# Mutating an antibody Fv against a HicA family toxin

The target was a bacterial HicA family toxin from a type II toxin-antitoxin system.

Target sequence: MPKKIRELIRELGNSGFYEISRAGKGSHRKFAHLNYSGSVTVSGNPSDDAKPYQEKQVRIASEVTKS

Starting Fv, with heavy (HC) and light (LC) chains each numbered sequentially: VH: EVQLVESGGGLVQPGGSLRLSCAASGFTLDTYAVHWVRQAPGKGLEWVAATYPGYGRSTYADSVKGRFTISADTSKNTAYLQMNSLRAEDTAVYYCARGLDESSTYLAYWGQGTLVTVSS VL: DIQMTQSPSSLSASVGDRVTITCRASQSIYDLLAWYQQKPGKAPKLLIYSASSLQSGVPSRFSGSRSGTDFTLTISSLQPEDFATYYCQQTANYGTFGQGTKVEIK

Computed backbone of the complex, before any changes:
Amino acid sequence: MPKKIRELIRELGNSGFYEISRAGKGSHRKFAHLNYSGSVTVSGNPSDDAKPYQEKQVRIASEVTKS
Amino acid sequence: EVQLVESGGGLVQPGGSLRLSCAASGFTLDTYAVHWVRQAPGKGLEWVAATYPGYGRSTYADSVKGRFTISADTSKNTAYLQMNSLRAEDTAVYYCARGLDESSTYLAYWGQGTLVTVSS
Amino acid sequence: DIQMTQSPSSLSASVGDRVTITCRASQSIYDLLAWYQQKPGKAPKLLIYSASSLQSGVPSRFSGSRSGTDFTLTISSLQPEDFATYYCQQTANYGTFGQGTKVEIK
Repeated sequence: MPKKIRELIRELGNSGFYEISRAGKGSHRKFAHLNYSGSVTVSGNPSDDAKPYQEKQVRIASEVTKS
Repeated sequence: EVQLVESGGGLVQPGGSLRLSCAASGFTLDTYAVHWVRQAPGKGLEWVAATYPGYGRSTYADSVKGRFTISADTSKNTAYLQMNSLRAEDTAVYYCARGLDESSTYLAYWGQGTLVTVSS
Repeated sequence: DIQMTQSPSSLSASVGDRVTITCRASQSIYDLLAWYQQKPGKAPKLLIYSASSLQSGVPSRFSGSRSGTDFTLTISSLQPEDFATYYCQQTANYGTFGQGTKVEIK
């Protein structure tokens, strides 16, 4: 079963990512990590099913930033 | 234009303390992370610490954890590296640097460096 | 933790030569790698980011590439001003640098 968007955001938070949302409205949320130069943007409502590319992006970010 | 200027380097005895400053211009520390990178004489580059003051985040290399504290005063647009319990192996030129974007560790902008010498 | 093994530690080459410098990561870092040039007495200068993207103002003779965990910096035709030490930096976690490659002009 696909993860929910809120689960991806929780996983990012557990990996030390923090939200740096910018000007503009909408469901796009940008996350940063001081040790990680990739960017992570998560779109969609927290209750929506995540798309495969979103799950992959979060998995990569979480894997490389694990201590 | 983006500029970073380090200051506060000098000679200090082992066990002593020193505070380095990194004065930033052309951007604000509210929105950009700042990094410290050091280079021992004749040696390679070593990442030391980073802070992202607008988000209250700081991180450290294991070699300095518990001894160094990175901070910033955004009203002065200046970052600091407080170095305590200094050892001979901390002798290096210390650079402050900023990434390509707000949180990037691709370090596009560097200061001139400030020399810290720890010797008895 | 991610270790970067950079080779060679030094090399000598003539003006016009093609020069390659490699870094190998101890685990996958995807494209999260930068290359820097440092001349004596100066701060490092960013050349390449995201493994292959050329930084603004860097001559096009510099290029970067990736094959798995192996990363290469290439100088297609070495110039006298390219005498420097070159460093890779992984940017996936904590920004670890390679040990450097000193390029000497014959």

All structures and mutational effects described here came from computational prediction, and none was measured.

## HC A33V and LC L32A

HC A33 grazed target L34, while LC L32 lay against target Y36 and S37. With valine and alanine in their places, the mutant was predicted to bind more weakly than the starting design. It could not be placed reliably on the target. Shortening LC L32 may have removed useful packing, though the HC mutation could also have been responsible.

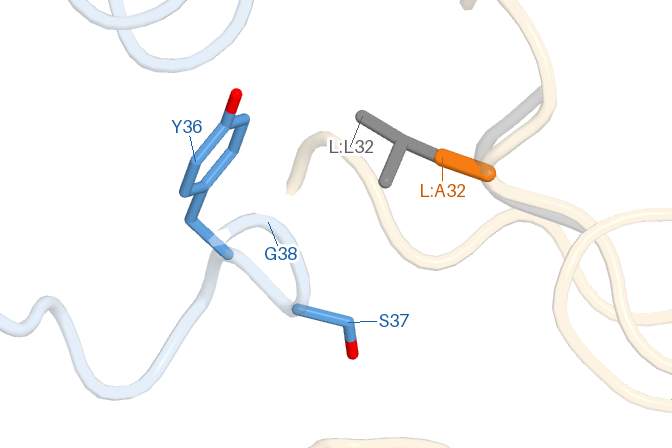
LC L32A overlaid on the earlier pose near target Y36, S37 and G38, with the old side chain gray, the new one orange and target residues blue. Throughout, dashed lines are the polar contacts of just the one model drawn; the text counts only contacts that most of the models share.

## HC S104I, LC Y30I and LC N93S

HC S104 brushed target S37, and LC Y30 covered target I60 and V64. LC N93 hydrogen-bonded to the backbone of target N35, V64 and K66 and touched T65. Computed binding went down, and no dependable pose emerged. Serine may have been too short to reach the backbone around target V64.

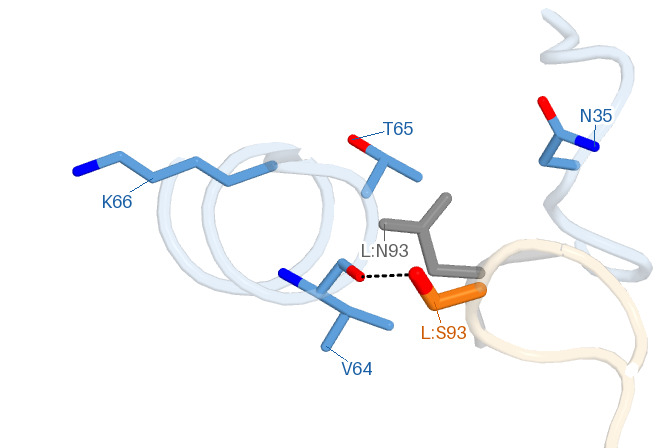
LC N93S with target N35, V64, T65 and K66.

## HC Y55W, HC R57L, LC Y30V and LC Y94L

HC Y55 and HC R57 both leaned on target Y18, and also on I20 and L34 respectively. LC Y30 met the target helix, and LC Y94 packed against target N35 and bonded to it backbone to backbone. The model rated this mutant less likely to bind. Several contact patches had changed together, and without a trustworthy pose the cause stayed open.

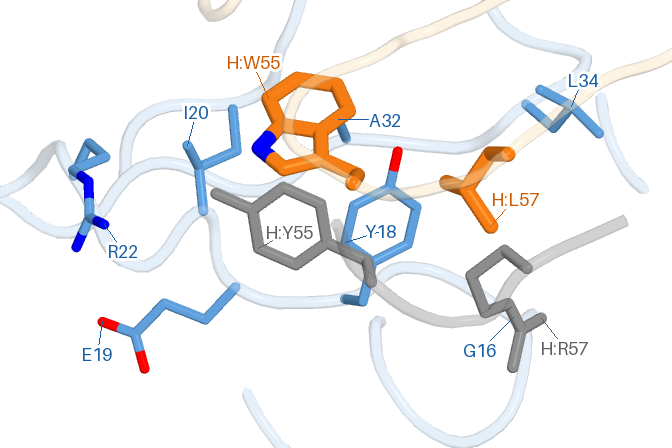
HC Y55W and HC R57L near target Y18, I20 and L34.

## HC E102I, HC T105P, LC T91A and LC Y94P

HC E102 had no consistent partner. HC T105 and LC T91 hydrogen-bonded to target S37, and LC Y94 to target N35. These mutations were predicted to weaken binding, leaving the pose uncertain. Proline lacks an amide hydrogen and restricts the chain, so it plausibly disturbed these backbone-mediated contacts.

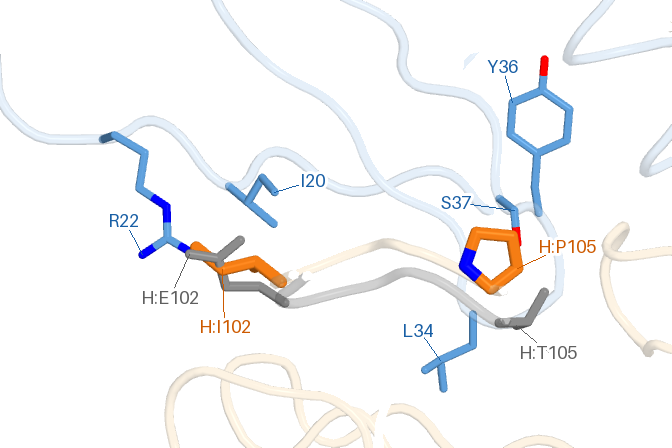
HC E102I and HC T105P overlaid on the earlier pose near target L34, Y36 and S37.

## HC Y52I, LC S28G and LC L32F

HC Y52 rested on target Y18 and L34, LC S28 skimmed target V64, and LC L32 met target Y36 and S37. Computed binding was essentially unchanged, so the starting design remained the running best. HC I52 kept the tyrosine's partners, LC G28 lost its faint contact, and LC F32 extended to target G38. Either the substitutions were tolerated or their effects cancelled.

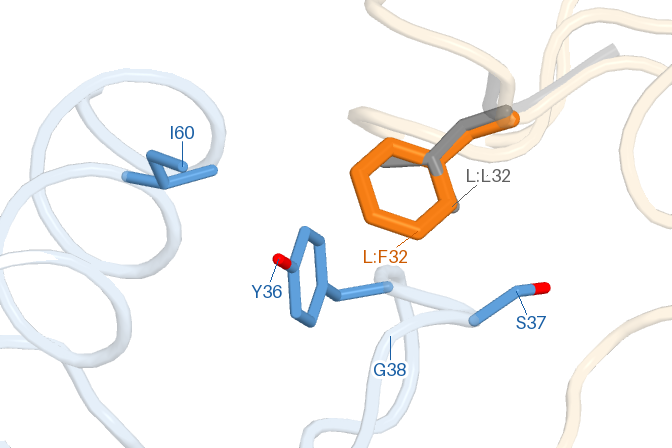
LC L32F with target Y36, S37, G38 and I60.

## HC Y55W, HC Y106W and LC N93D

HC Y55 touched target Y18 and I20, HC Y106 touched target S37, and LC N93 bridged target N35 and the backbone around V64. The mutant was less likely to bind, by the model, which found no convincing placement. The tryptophans may have been too bulky, or aspartate may have failed to replace asparagine as a hydrogen-bond donor.

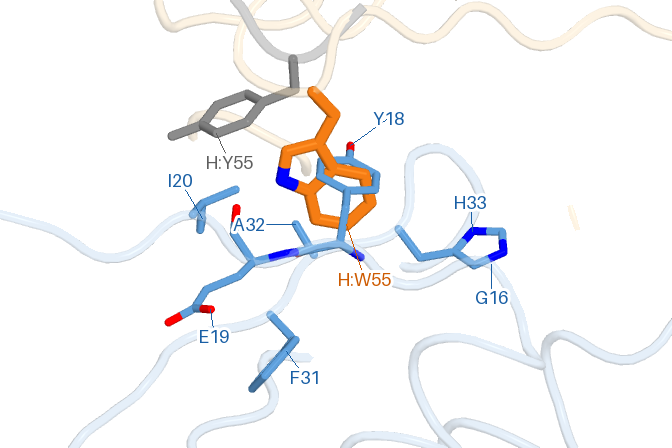
HC Y55W overlaid on the earlier pose near target Y18, E19 and I20.

## HC A33K, HC Y55L and HC S58T

HC A33 and HC S58 only just reached target L34, and HC Y55 spanned target Y18 and I20. This mutant was predicted to bind more tightly and became the running best, carrying all three mutations forward.

HC K33 lay along target L34 and hydrogen-bonded to the backbone of target H33 and Y36. HC L55 kept only target Y18, HC T58 remained marginal, and HC Y52 lost target L34. The lysine, whose amine could reach backbone carbonyls, was the likeliest contributor, but it was not tested alone.

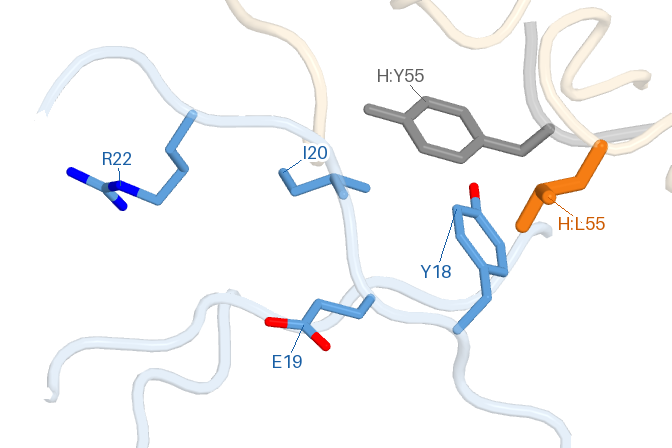
HC Y55L with target Y18, E19, I20 and R22.

## HC Y52L, HC T105R and LC T91S

HC Y52 now contacted only target Y18, while HC T105 and LC T91 both bonded to target S37. Computed binding fell below that of the running best.

HC L52 retained target Y18, HC R105 stretched along target N35 to S37 and bonded to the L34 backbone, and LC S91 added a bond to target S37. However, HC R57 lost target L34 and LC Y94 lost its backbone bond to target N35. Accommodating the arginine may have cost more than its contacts returned.

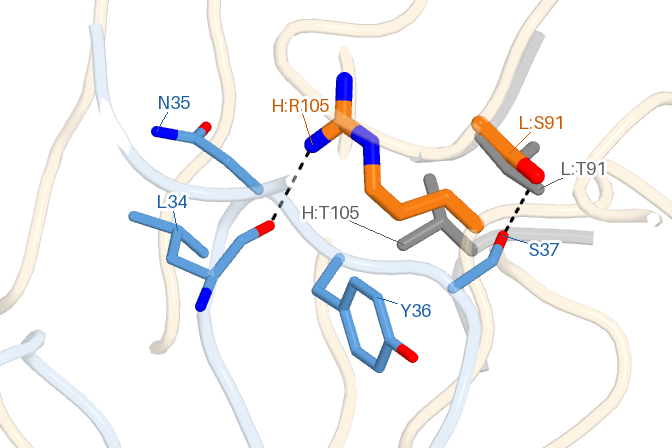
HC T105R and LC T91S beside target L34 to S37.

## HC S104A, LC Y30L and LC T91M

HC S104 lay at the edge of target S37, LC T91 sat against that serine and bonded to its backbone, and LC Y30 covered target I60 and V64. The combination was predicted to weaken binding and gave no reliable complex. Methionine may have crowded target S37, or leucine may have substituted poorly for the tyrosine ring.

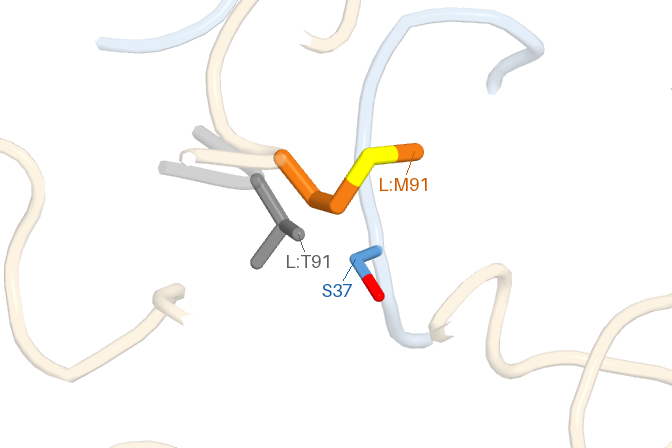
LC T91M with target S37.

## HC T105N and LC T91V

Both threonines engaged target S37, HC T105 through side-chain and backbone hydrogen bonds, LC T91 through a backbone bond and packing. Computed binding rose sharply, and the double mutant became the running best.

HC N105 kept its backbone bond to target S37, while its side chain bonded to the target L34 backbone instead. LC V91, similar in shape to threonine, preserved the existing contacts. Nearby, HC S103 gained packing and a backbone bond with target G38, although HC R57 lost a bond to target G16. The pair probably seated the HC CDR3 loop better along the target's backbone.

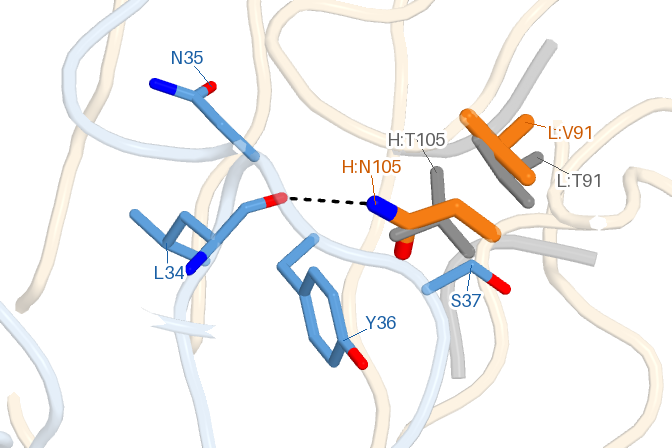
HC T105N and LC T91V beside target L34 to S37.

## HC K33F, HC L55F, LC N93R and LC Y94R

HC K33 bonded to the backbone of target H33 and Y36, and HC L55 touched target Y18. LC N93 and LC Y94 both paired with the target N35 backbone. The mutant was predicted to bind more weakly than the running best.

The pose shifted, with HC F33 meeting target G38 and S39 and HC R57 taking over the lysine's backbone partners. HC F55 reached target I20, but neither new LC arginine kept the backbone pairing with target N35. Losing these anchors may have allowed the slip.

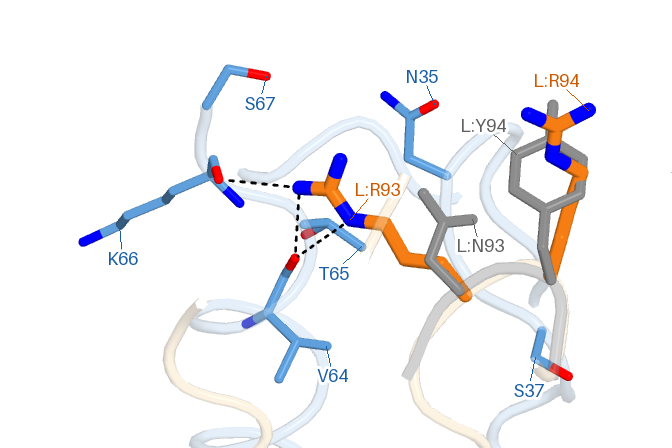
LC N93R and LC Y94R near target N35 and V64 to K66, with the old binder overlaid on the new pose.

## HC L55F, HC N105T, LC V91N and LC Y94L

HC L55 touched target Y18, HC N105 bonded to target L34 and S37, LC V91 nestled against target S37, and LC Y94 against target N35. Computed binding went down.

HC F55 added target I20 and LC L94 kept the tyrosine's contacts. But HC T105 lacked the bond to target L34, LC N91 lost its packing, and HC T59 let go of target N35. This was consistent with the asparagine and valine mattering, without separating their contributions.

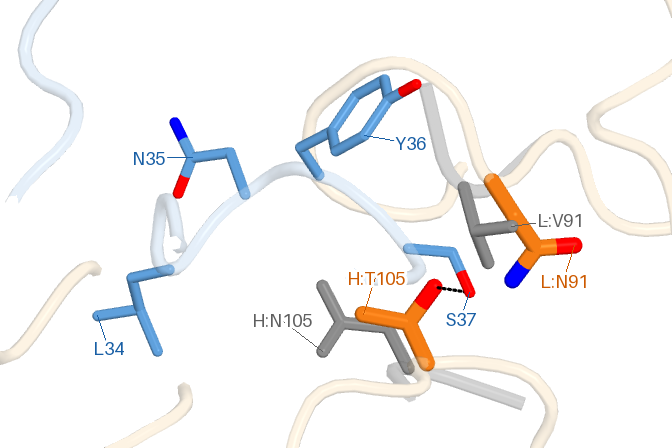
HC N105T and LC V91N beside target L34 to S37.

## HC R57S, HC N105F and LC Y94R

HC R57 lay across target Y18 and L34, HC N105 bonded to target L34 and S37, and LC Y94 held target N35. By the model, this mutant was far less likely to bind.

LC R94 preserved its contacts, but HC S57 scarcely reached the target. HC F105 spread over target L34 to S37 without the L34 hydrogen bond, while HC S103 lost its bond to target G38 and HC Y106 lost target S37. The ring may have pushed its own loop out of position.

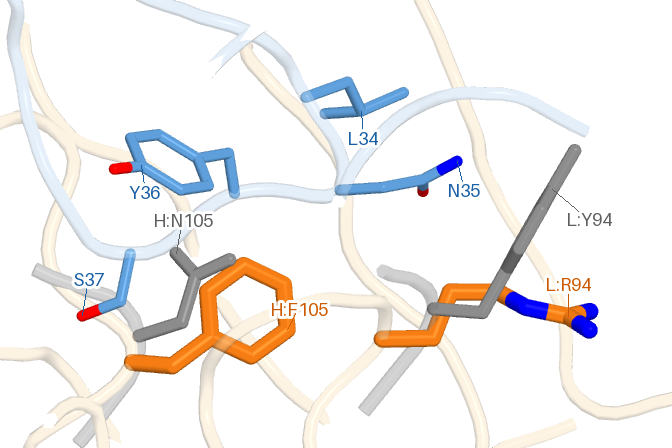
HC N105F and LC Y94R beside target L34 to S37.

## HC L29I, HC S103D, LC L32K and LC Y94G

HC L29 made no lasting contact, and HC S103 met target G38 and S39. LC L32 touched target Y36, and LC Y94 held target N35. The mutations were predicted to strengthen binding, and all four entered the new running best.

HC D103 kept the serine's contacts, adding a salt bridge to target K30 and a hydrogen bond to S39. LC K32 stayed on target Y36 and bonded to the S37 backbone. HC I29 remained uninvolved, and LC G94 kept the backbone bond to target N35, suggesting that the ring had been dispensable. The new polar contacts plausibly explained the gain.

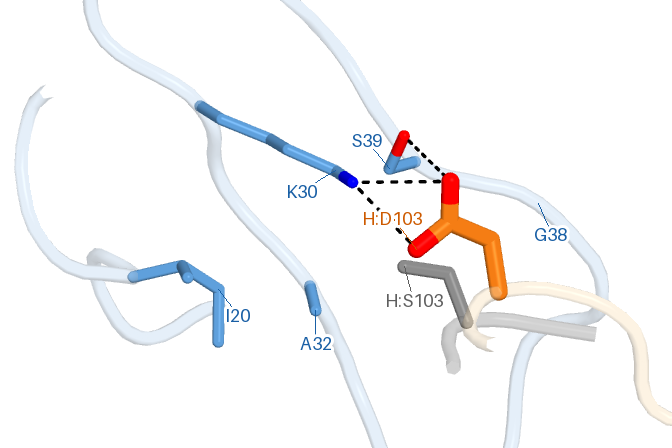
HC S103D with target K30, G38 and S39.

## HC Y52S, HC R57W, HC T59Q and HC N105Q

HC Y52 and HC R57 shared target Y18, HC R57 and HC T59 shared target L34, and HC T59 also bonded to target N35. HC N105 linked target L34 and S37. Computed binding dropped steeply, with no credible pose. Glutamine may have been too long at HC 105, but the simultaneous remodelling of HC CDR2 could equally have been the cause.

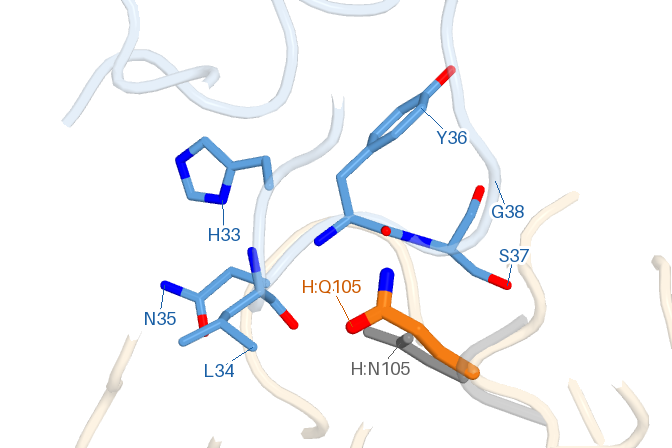
HC N105Q overlaid on the earlier pose near target H33 to G38.

## HC D103Y, LC Y30F and LC V91H

HC D103 paired with target K30 and S39, and LC V91 sat against target S37. LC Y30 covered target I60 and V64 and now also hydrogen-bonded to E63. This mutant was predicted to bind much more weakly.

HC Y103 gained target I20 but lost the salt bridge and the bond to target S39. LC F30 lost steady contact altogether, and LC H91 kept only its backbone bond. The aspartate's charge and the tyrosine's hydroxyl had probably both been useful.

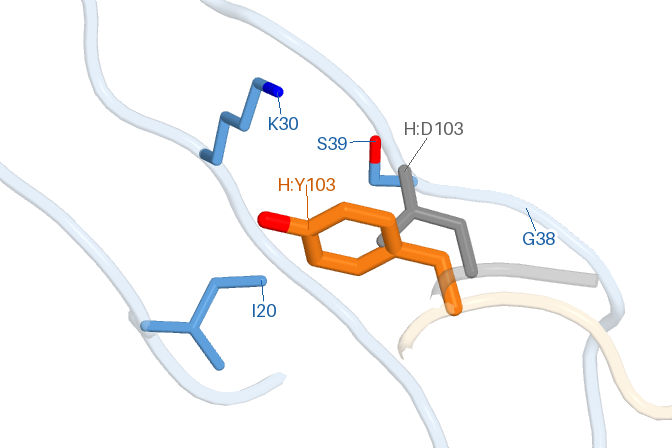
HC D103Y with target I20, K30, G38 and S39.

## The final design and the target's preferences

The overall best carried HC L29I, A33K, Y55L, S58T, S103D and T105N, with LC L32K, T91V and Y94G. It was predicted to bind far more tightly than the starting design, although confidence in the modelled interface was only moderate.

Final sequences: VH: EVQLVESGGGLVQPGGSLRLSCAASGFTIDTYKVHWVRQAPGKGLEWVAATYPGLGRTTYADSVKGRFTISADTSKNTAYLQMNSLRAEDTAVYYCARGLDEDSNYLAYWGQGTLVTVSS VL: DIQMTQSPSSLSASVGDRVTITCRASQSIYDKLAWYQQKPGKAPKLLIYSASSLQSGVPSRFSGSRSGTDFTLTISSLQPEDFATYYCQQVANGGTFGQGTKVEIK

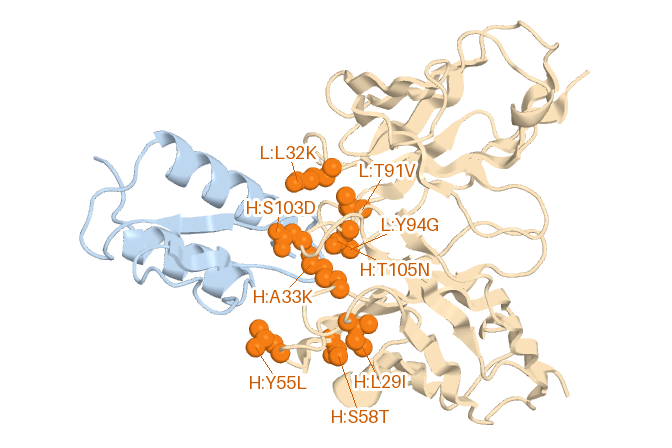
The final complex, with the target pale blue, the binder pale orange and side chains that differ from the start as orange spheres.

The predictions favored hydrogen bonding along the target's H33 to G38 loop. Lysines at HC 33 and LC 32 and asparagine at HC 105 reached its backbone, while the main chain of LC 91, 93 and 94 paired with it. Compact valine suited LC 91, and glycine sufficed at LC 94. Beside the loop, aspartate at HC 103 complemented target K30.

On the flanks, the model favored HC Y52, L55 and R57 around target Y18, HC T59 at target L34 and N35, and LC Y30 and N93 at the target helix. Every mutant that replaced HC R57, LC Y30 or LC N93 had weaker computed binding, as did those with proline or longer side chains at HC 105, bulky residues at LC 91, or tryptophan or phenylalanine at HC 55. Because the mutations came in groups, these were trends to heed, with no single substitution isolated as the cause.